# Fitting a two-helix minibinder to a mixed patch on a DUF2267 protein

The target is a DUF2267 domain-containing protein from Nostocales, and the site poses a problem of mixed chemistry. Greasy side chains (I32, L66, I68, V76, F81) sit among acids (E20, E72, E79, D85) and bases (K27, R57, R64, K82). Between two helices runs a loop, H61 to R64, with polar groups of its own. A binder must bury the greasy parts without leaving charges or polar groups poorly matched.

The binder is a 67-residue minibinder whose helix 1 and helix 2 both face this patch. Structures and outcomes alike are computed: each effect is read from how a structure prediction model scores the interface, and no experiment has confirmed any of it.

Target sequence: MEYEQFLDAASQLPFIPDRETADAAVKAVLGILASKLDEEQAHQLTDNLPEPLNYQRLHSHQARKLPISADEYIAVICEQFKLDDIQASELIQETLRVTKEAVKDKIQELTSRLPADWSALIEAA

Starting binder sequence: RRRRRRRRRRRRRRLALELLASFLEAAAEHLAELEAGADGEEGEEELEEAMEDYIFIMAIFLRNLAQ

Here is the predicted structure of the unmutated complex.
């Protein structure tokens, strides 16, 4: 799986204006997901992802102590990229779809350790 | 109804700012590690690439949150 596939998926969305924004969006979507994972799970995720989606860059949100729900995940993406809820959900879903292709069977192990709302979000993608 | 949506939007913005602050702390730590380990041109190139990445992401987040 190459990083261009992540960028292509995000860039196909009509509300993503350029590849620099697609790059930031992919990193934000996966960075917040990584913040829900413990260190071992975050390494499991990032070990299957191409550069620049590495542990250090995606784990940037690990210092956060606040719990975040799947609905708040969507809300943060809305605020960070000035999207409505439908657009943010589409961006998250497209990015997670490509991520599931990269991690294959391991996605089920990751989702089994997440709260039910996060697991449902990822499985729907 | 209008007050409820305005308060929900303010909560969402506050949460986004808290996540941005967390991102800044982690980015600063990563850049410090790269700077401490940078040897020669390859090390400095890696540091600059990471820095440019973080600055670009920050610019998008700050621009959108300021609106």
């Amino acid at each position: 799986m190459e990083y261009e596939q992540f960028l292509d998926a995000a860039s196909q969305l009509p509300f993503i204006p350029d590849r620099e924004t697609a790059d930031a969006a992919v990193k934000a979507v996966l960075g917040i997901l990584a913040s829900k994972l413990d260190e071992e799970q975050a390494h499991q995720l990032t070990d299957n992802l191409p550069e620049p989606l590495n542990y250090q860059r995606l784990h940037s949100h690990q210092a956060r102590k606040l719990p975040i729900s799947a609905d708040e995940y969507i809300a943060v993406i809305c605020e960070q990229f000035k999207l409505d809820d439908i657009q943010a959900s589409e961006l998250i879903q497209e990015t997670l779809r490509v991520t599931k292709e990269a991690v294959k069977d391991k996605i089920q192990e990751l989702t089994s350790r997440l709260p039910a709302d996060w697991s449902a979000l990822i499985e729907a993608a | 109804r209008r007050r409820r949506r305005r308060r929900r939007r303010r909560r969402r913005r506050r949460l986004a700012l808290e996540l941005l602050a967390s991102f800044l702390e982690a980015a600063a730590e990563h850049l410090a590690e790269l700077e401490a380990g940078a040897d020669g041109e390859e090390g400095e190139e890696e540091l600059e690439e990471a820095m440019e990445d973080y600055i670009f992401i920050m610019a998008i987040f700050l621009r959108n949150l300021a609106q």

The starting design is the first current lead. Each mutant is compared with the current lead and replaces it only if its predicted binding is stronger.

## 1. A26->D with E49->Q

Can helix 1 carry an acid at position 26 while helix 2 gives one up at position 49? In the lead, the binder's A26 rests against target S60, and E49 just grazes R57.

Predicted binding is weaker, and the lead stays. The model finds no reliable pose for this mutant, so its new contacts can't be read. One plausible factor is that aspartate is larger than alanine and brings a charge to a spot that held a small, nonpolar side chain.

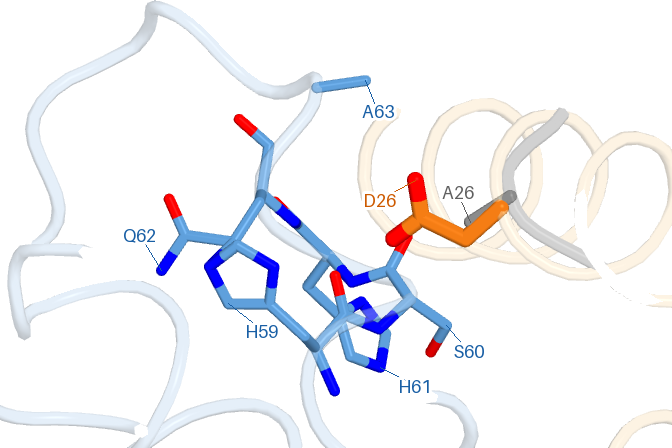
A26->D on binder helix 1, with the old side chain in gray, the new one in orange and target residues H59 to A63 in blue. The close-ups each come from a single predicted structure, whose polar contacts are dashed; a bond that most other predictions lack is treated as absent in the text.

## 2. F23->L with F56->Y

Do these two phenylalanines need their exact shape? F23, on helix 1, lies against target S60 and H61. F56, on helix 2, covers E20. The edits swap one aromatic ring for a branched aliphatic chain and add a hydroxyl to the other.

Computed binding goes down, and neither edit is kept. Again no dependable pose emerges. Leucine can't stack on H61 as an aromatic ring can, which may contribute, but the two edits can't be separated.

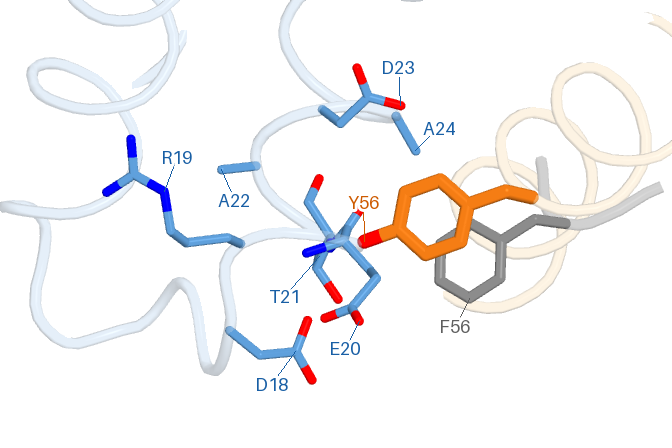
F56->Y on binder helix 2, near target residues D18 to A24.

## 3. L15->P with F61->Y

What if a proline enters the middle of helix 1 while F61 on helix 2 gains a hydroxyl? L15 is buried against target I68, E72 and V76, and F61 lies against Q80 and F81.

The mutant is predicted to bind more weakly, so the lead is unchanged. The model doesn't place it with confidence. The likeliest reason is the proline, which tends to break helices and also removes leucine's greasy bulk.

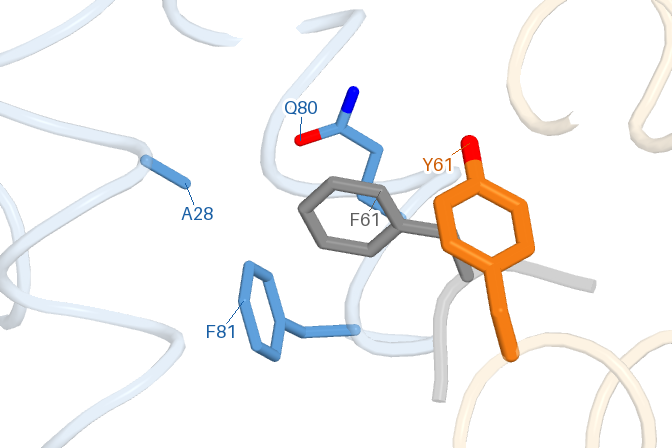
F61->Y on binder helix 2, beside target residues A28, Q80 and F81.

## 4. L19->V with F56->M

Could slimmer or more flexible greasy side chains suit this surface? L19, on helix 1, touches target V76. F56, on helix 2, covers E20.

Predicted binding is much stronger, and both edits carry forward. V19 now reaches I32 and L66 as well as V76, while M56 still covers E20. Nearby, S22 gains a hydrogen bond to Q62 and a backbone-to-backbone one with A63, though A26 loses S60. A good inference is that the smaller valine lets helix 1 settle closer to the loop, but the share due to M56 is unknown.

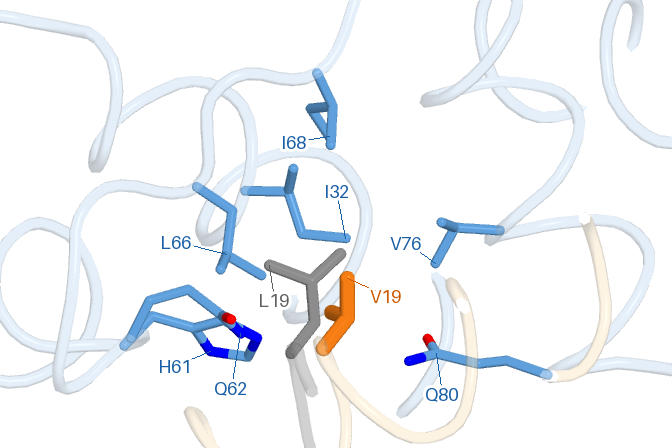
L19->V on binder helix 1, among target residues I32, H61, Q62, L66, I68, V76 and Q80.

## 5. S22->V with N64->V

What happens when two polar residues both become valine? In the current lead, S22 hydrogen-bonds to target Q62 and to the backbone of A63 and R64. N64, on helix 2, hydrogen-bonds to the backbone of Q80 and lies against Q80, F81 and K82.

Computed binding falls steeply, and the lead stands. V22 keeps only a slight touch on L66, while V64 holds its packing but loses its hydrogen bond. Valine's side chain can't hydrogen-bond, which probably leaves polar groups on the target unsatisfied.

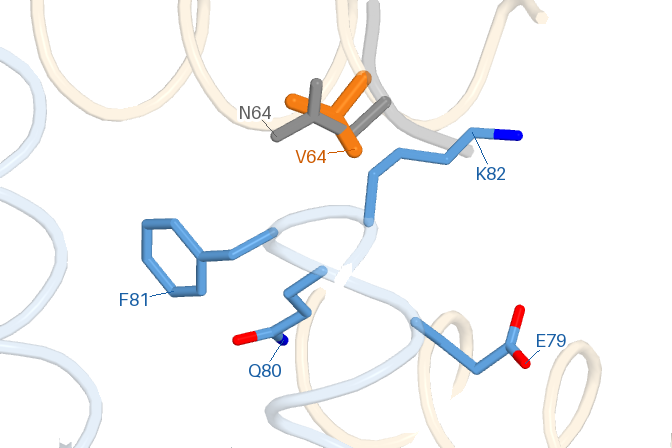
N64->V on binder helix 2, beside target residues E79 to K82.

## 6. R11->L, E33->Q, I57->V and L65->F

Does the interface tolerate four edits spread over both helices? R11 forms a salt bridge with target E72, E33 grazes Q56, I57 sits on A24, and L65 lies against E79.

The mutant's predicted binding is weaker, so all four edits are dropped. L11 has no lasting contact with the target, and F65 touches E79 less than leucine did. Q33 and V57 keep their old neighbors. Losing the charge pair with E72 is a reasonable suspect, though nothing here isolates it.

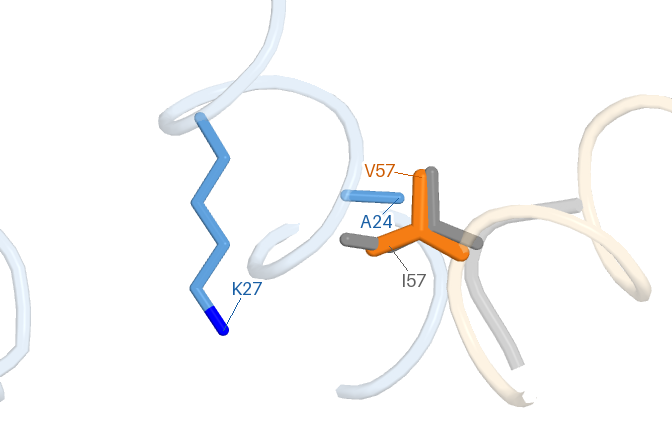
I57->V on binder helix 2, near target residues A24 and K27.

## 7. R11->G with E33->M

Can a longer greasy side chain at position 33 make up for a bare glycine at position 11? The lead still has R11 paired with target E72 and E33 just brushing Q56.

Binding is again predicted to be weaker, and the lead remains. M33 does pack against Q56, and H30 picks up R57, but G11 reaches nothing. As in the previous mutant, the salt bridge to E72 is gone, which fits the decline without proving its cause.

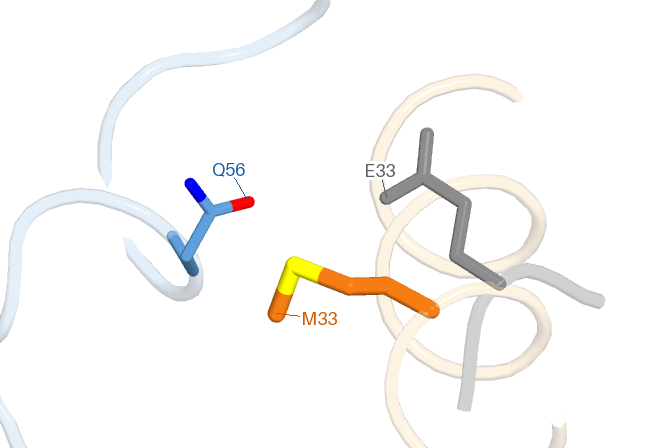
E33->M on binder helix 1, beside target residue Q56.

## 8. S22->P, A26->G, H30->E and F61->Y

How much change can the loop-facing side of helix 1 absorb? S22 holds its hydrogen bonds to target Q62, A63 and R64. A26 sits on Q62 and A63, H30 on Q56, and F61, over on helix 2, on Q80 and F81.

Computed binding drops sharply, and none of the four edits is kept. The predicted pose is too uncertain to interpret. Proline and glycine both disfavor helix, and proline also removes serine's hydroxyl, so a disturbed helix 1 is a fair guess.

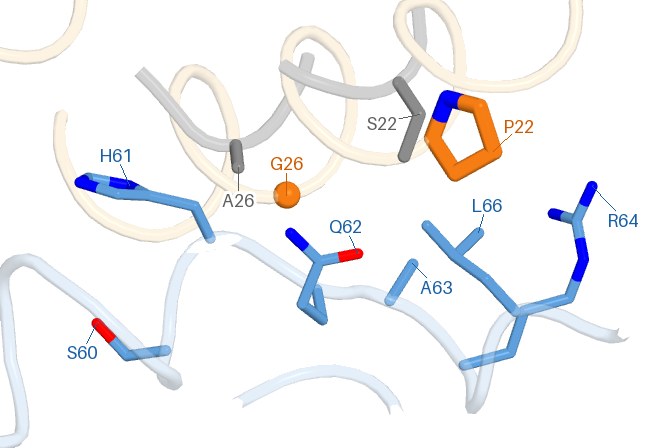
S22->P and A26->G on binder helix 1, near target residues S60 to R64 and L66.

## 9. E18->D with N64->Q

Does one carbon more or less matter when the chemical group stays the same? E18 lightly touches target R64 and L66, while N64 hydrogen-bonds to the backbone of Q80 and packs on Q80, F81 and K82.

It seems to: predicted binding is weaker, and the lead is retained. D18 no longer reaches the target, and Q64 keeps only F81, without the hydrogen bond. Side-chain length is the likely issue at both positions.

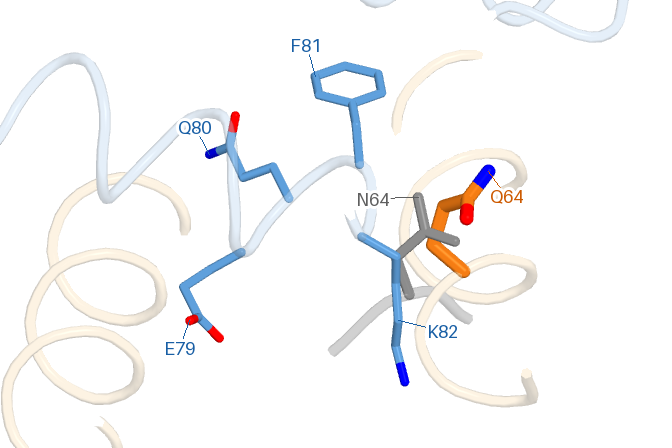
N64->Q on binder helix 2, beside target residues E79 to K82.

## 10. R13->M, F23->T, H30->R and L65->A

What if helix 1 becomes more polar opposite the loop while position 65 shrinks? R13 barely meets target E79, F23 lies on H61, H30 on Q56, and L65 on E79.

This time computed binding goes up, and all four edits join the lead. T23 keeps H61 and adds a hydrogen bond to Q62, and R30 hydrogen-bonds to Q56. A65 loses E79, and M13 changes little. The added hydrogen bonds suit this polar stretch and may explain the gain, but the edits arrive together.

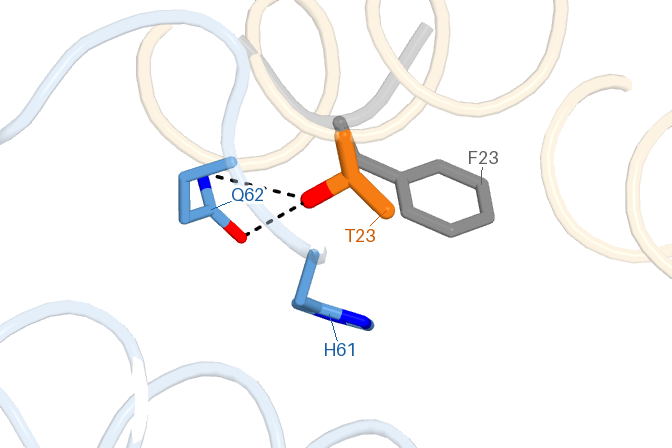
F23->T on binder helix 1, beside target residues H61 and Q62.

## 11. A26->G with E52->A

Is the single methyl group of A26 worth anything? It sits on target Q62 and A63. E52, on helix 2, has no contact with the target.

Predicted binding is much weaker, and the lead holds. G26 only brushes S60, and the hydrogen bonds that V19 and S22 make to Q62 disappear, as does the backbone pairing of S22 with A63. Because position 52 touches nothing before or after, the glycine, which loosens helices, is the likelier cause.

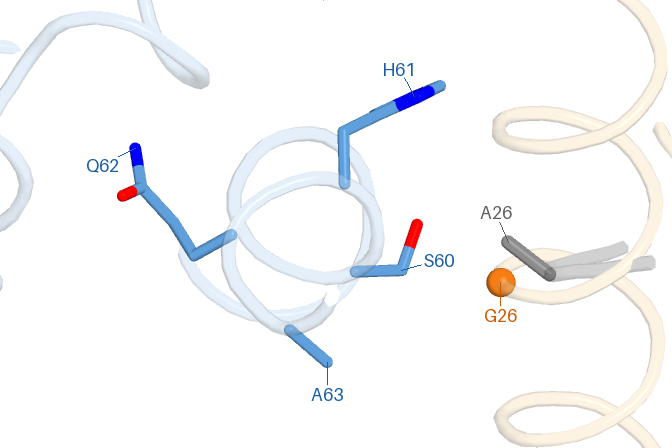
A26->G on binder helix 1, beside target residues S60 to A63.

## 12. A26->G with E49->S

What does the same glycine do beside a different partner? A26 is still on target Q62 and A63, and E49 now forms a salt bridge with R57.

Computed binding goes down, though less than in the previous mutant, and the lead is kept. S49 holds R57 by a hydrogen bond instead of a charge pair. G26 has only light contacts, and the hydrogen bonds from V19 and S22 to Q62 are lost again. That repeated loss hints that A26 helps hold helix 1 against the loop.

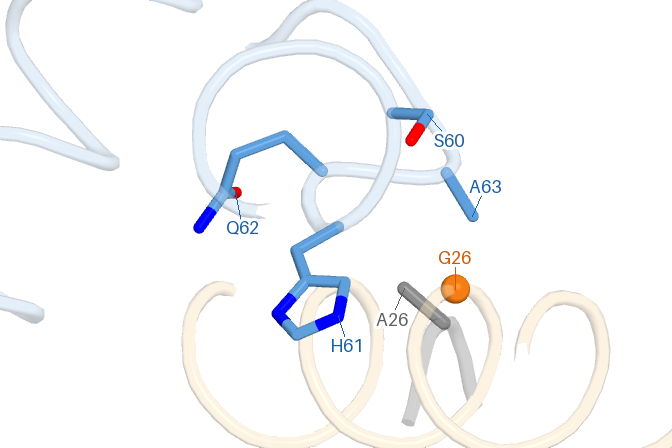
A26->G on binder helix 1, with target residues S60 to A63, in the mutant that also carries E49->S.

## 13. A26->P with D53->H

Can position 26 take a proline while D53 becomes histidine? A26 contacts target Q62 and A63. D53, on helix 2, forms salt bridges with K27 and R57, although the acid D23 is also close.

Binding is predicted to be far weaker, so the lead survives. No trustworthy pose is available. Proline's strain on a helix and the loss of a negative charge facing two bases could each contribute.

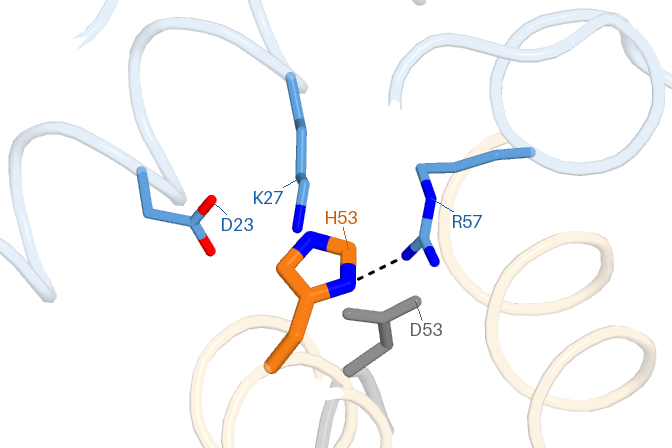
D53->H on binder helix 2, near target residues D23, K27 and R57.

## 14. A26->H with N64->H

Would a larger, polar ring help at both positions? A26 lies against target Q62 and A63. N64 now barely reaches E79 and Q80.

Predicted binding weakens greatly, and both edits are left out. H64 gains packing and a hydrogen bond to the backbone of E79. H26 moves onto S60 and H61, the whole pose shifts, and the hydrogen bonds from V19 and S22 to Q62 vanish. Histidine is probably too bulky for the tight space at position 26.

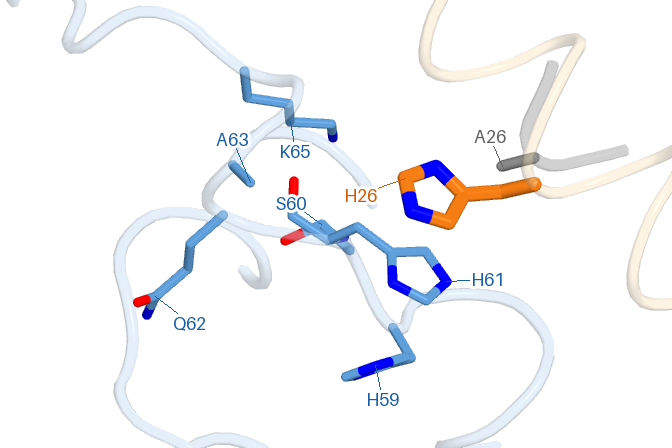
A26->H on binder helix 1, near target residues H59 to A63 and K65.

## 15. R30->E, G37->A, E45->R and F61->Y

Can the charge at position 30 be reversed? R30 hydrogen-bonds to target Q56 and packs on it. G37, E45 and, in this lead, F61 have no lasting contact with the target.

Computed binding drops by a large margin, and the lead is untouched. E30 does find partners, a salt bridge with R57 and a hydrogen bond to H61, but Q56 is lost, along with the hydrogen bonds of V19 and S22 to the loop. The other three positions still touch nothing, so the charge reversal is the main suspect, not a proven cause.

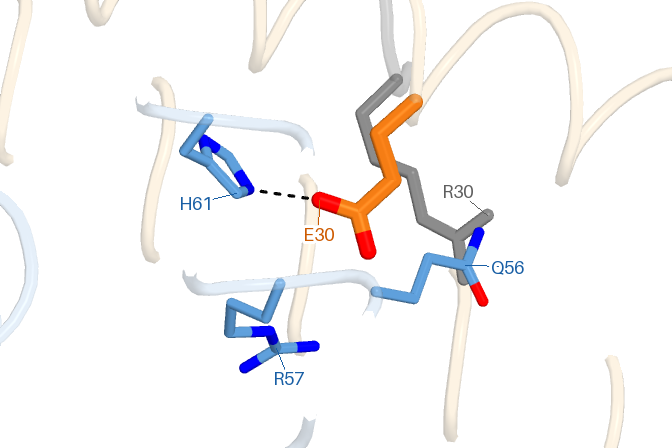
R30->E on binder helix 1, near target residues Q56, R57 and H61.

## 16. R1->H with A27->L

Can edits away from the interface matter? R1 lies in the loose N-terminal stretch and A27 on helix 1, and neither contacts the target.

Predicted binding is stronger, and both edits enter the lead. H1 and L27 don't touch the target either, so the contacts offer no explanation.

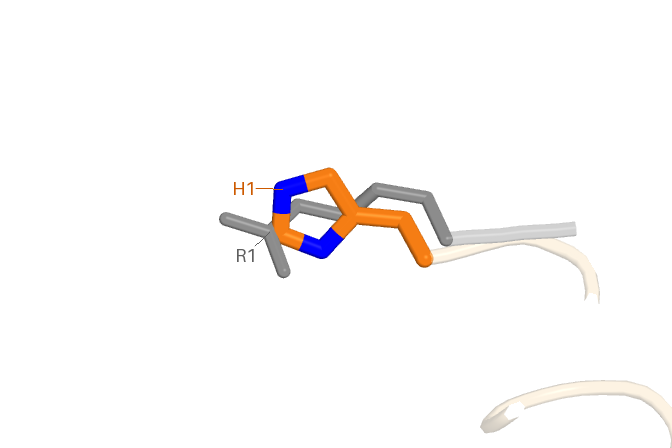
R1->H at the binder's N-terminus, where no target residue is close enough to be drawn.

## 17. R12->Q with A16->V

What if R12 loses its charge while A16 gains bulk? R12 packs on target A75 and E79 and forms salt bridges with E79 and D85. A16 rests on E79.

The mutant is predicted to bind far more weakly, and the lead is unchanged. Q12 keeps only A75. V16 adds V76, yet V19 loses I32, D53 loses its salt bridge with K27, and M56 loses E20. Glutamine carries no charge to answer the two acids, which probably matters, though the bulk at position 16 may contribute too.

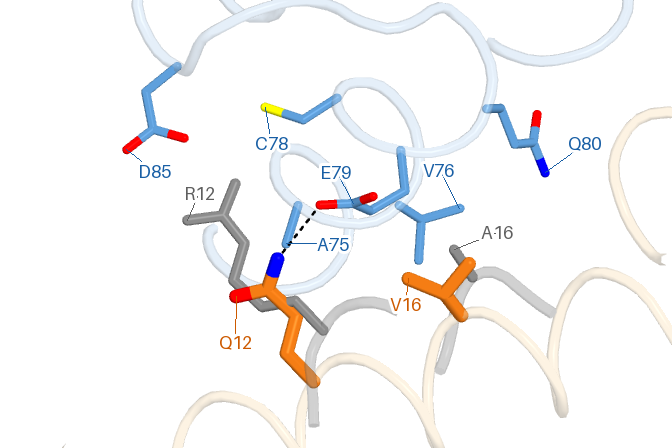
R12->Q and A16->V on binder helix 1, near target residues A75, V76, C78, E79, Q80 and D85.

## The best design

The overall best is the lead that gained H1 and L27. Its predicted binding is much stronger than the starting design's, and its modelled interface is confident.

Final binder sequence: HRRRRRRRRRRRMRLALEVLASTLEALAERLAELEAGADGEEGEEELEEAMEDYIMIMAIFLRNAAQ

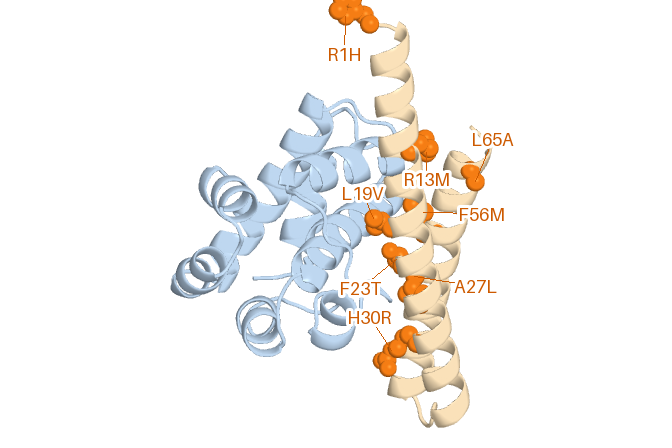
The whole final complex, with the target in pale blue, the binder in pale orange and the side chains that differ from the start as orange spheres.

## What this target wants from a binder

The predictions favor a helix 1 that lies close to the target's loop. Position 26 gives the most repeated signal: aspartate, glycine, proline and histidine all come out weaker than alanine, always alongside other edits. A small side chain that supports the helix looks best there. Position 22 favors serine, whose hydrogen bonds to the loop are lost with valine. T23 and R30 add hydrogen bonds to Q62 and Q56, but their value is known only as part of a group.

For the greasy patch, L15 and V19 on helix 1 supply the cover, with M56 and I60 helping from helix 2. Valine at 19 and methionine at 56 arrived together, so their credit is shared.

Charges should answer their opposites: R12 faces E79 and D85, while E49 and D53 face R57. Removing any of these charges coincides with weaker predicted binding, though never in isolation.

What to avoid, then, is proline within helix 1, bulk or glycine at position 26, a greasy residue at position 22, and an acid at position 30. The gain that came with H1 and L27 is a reminder that contacts don't explain everything, and whether any of these designs truly binds remains unknown.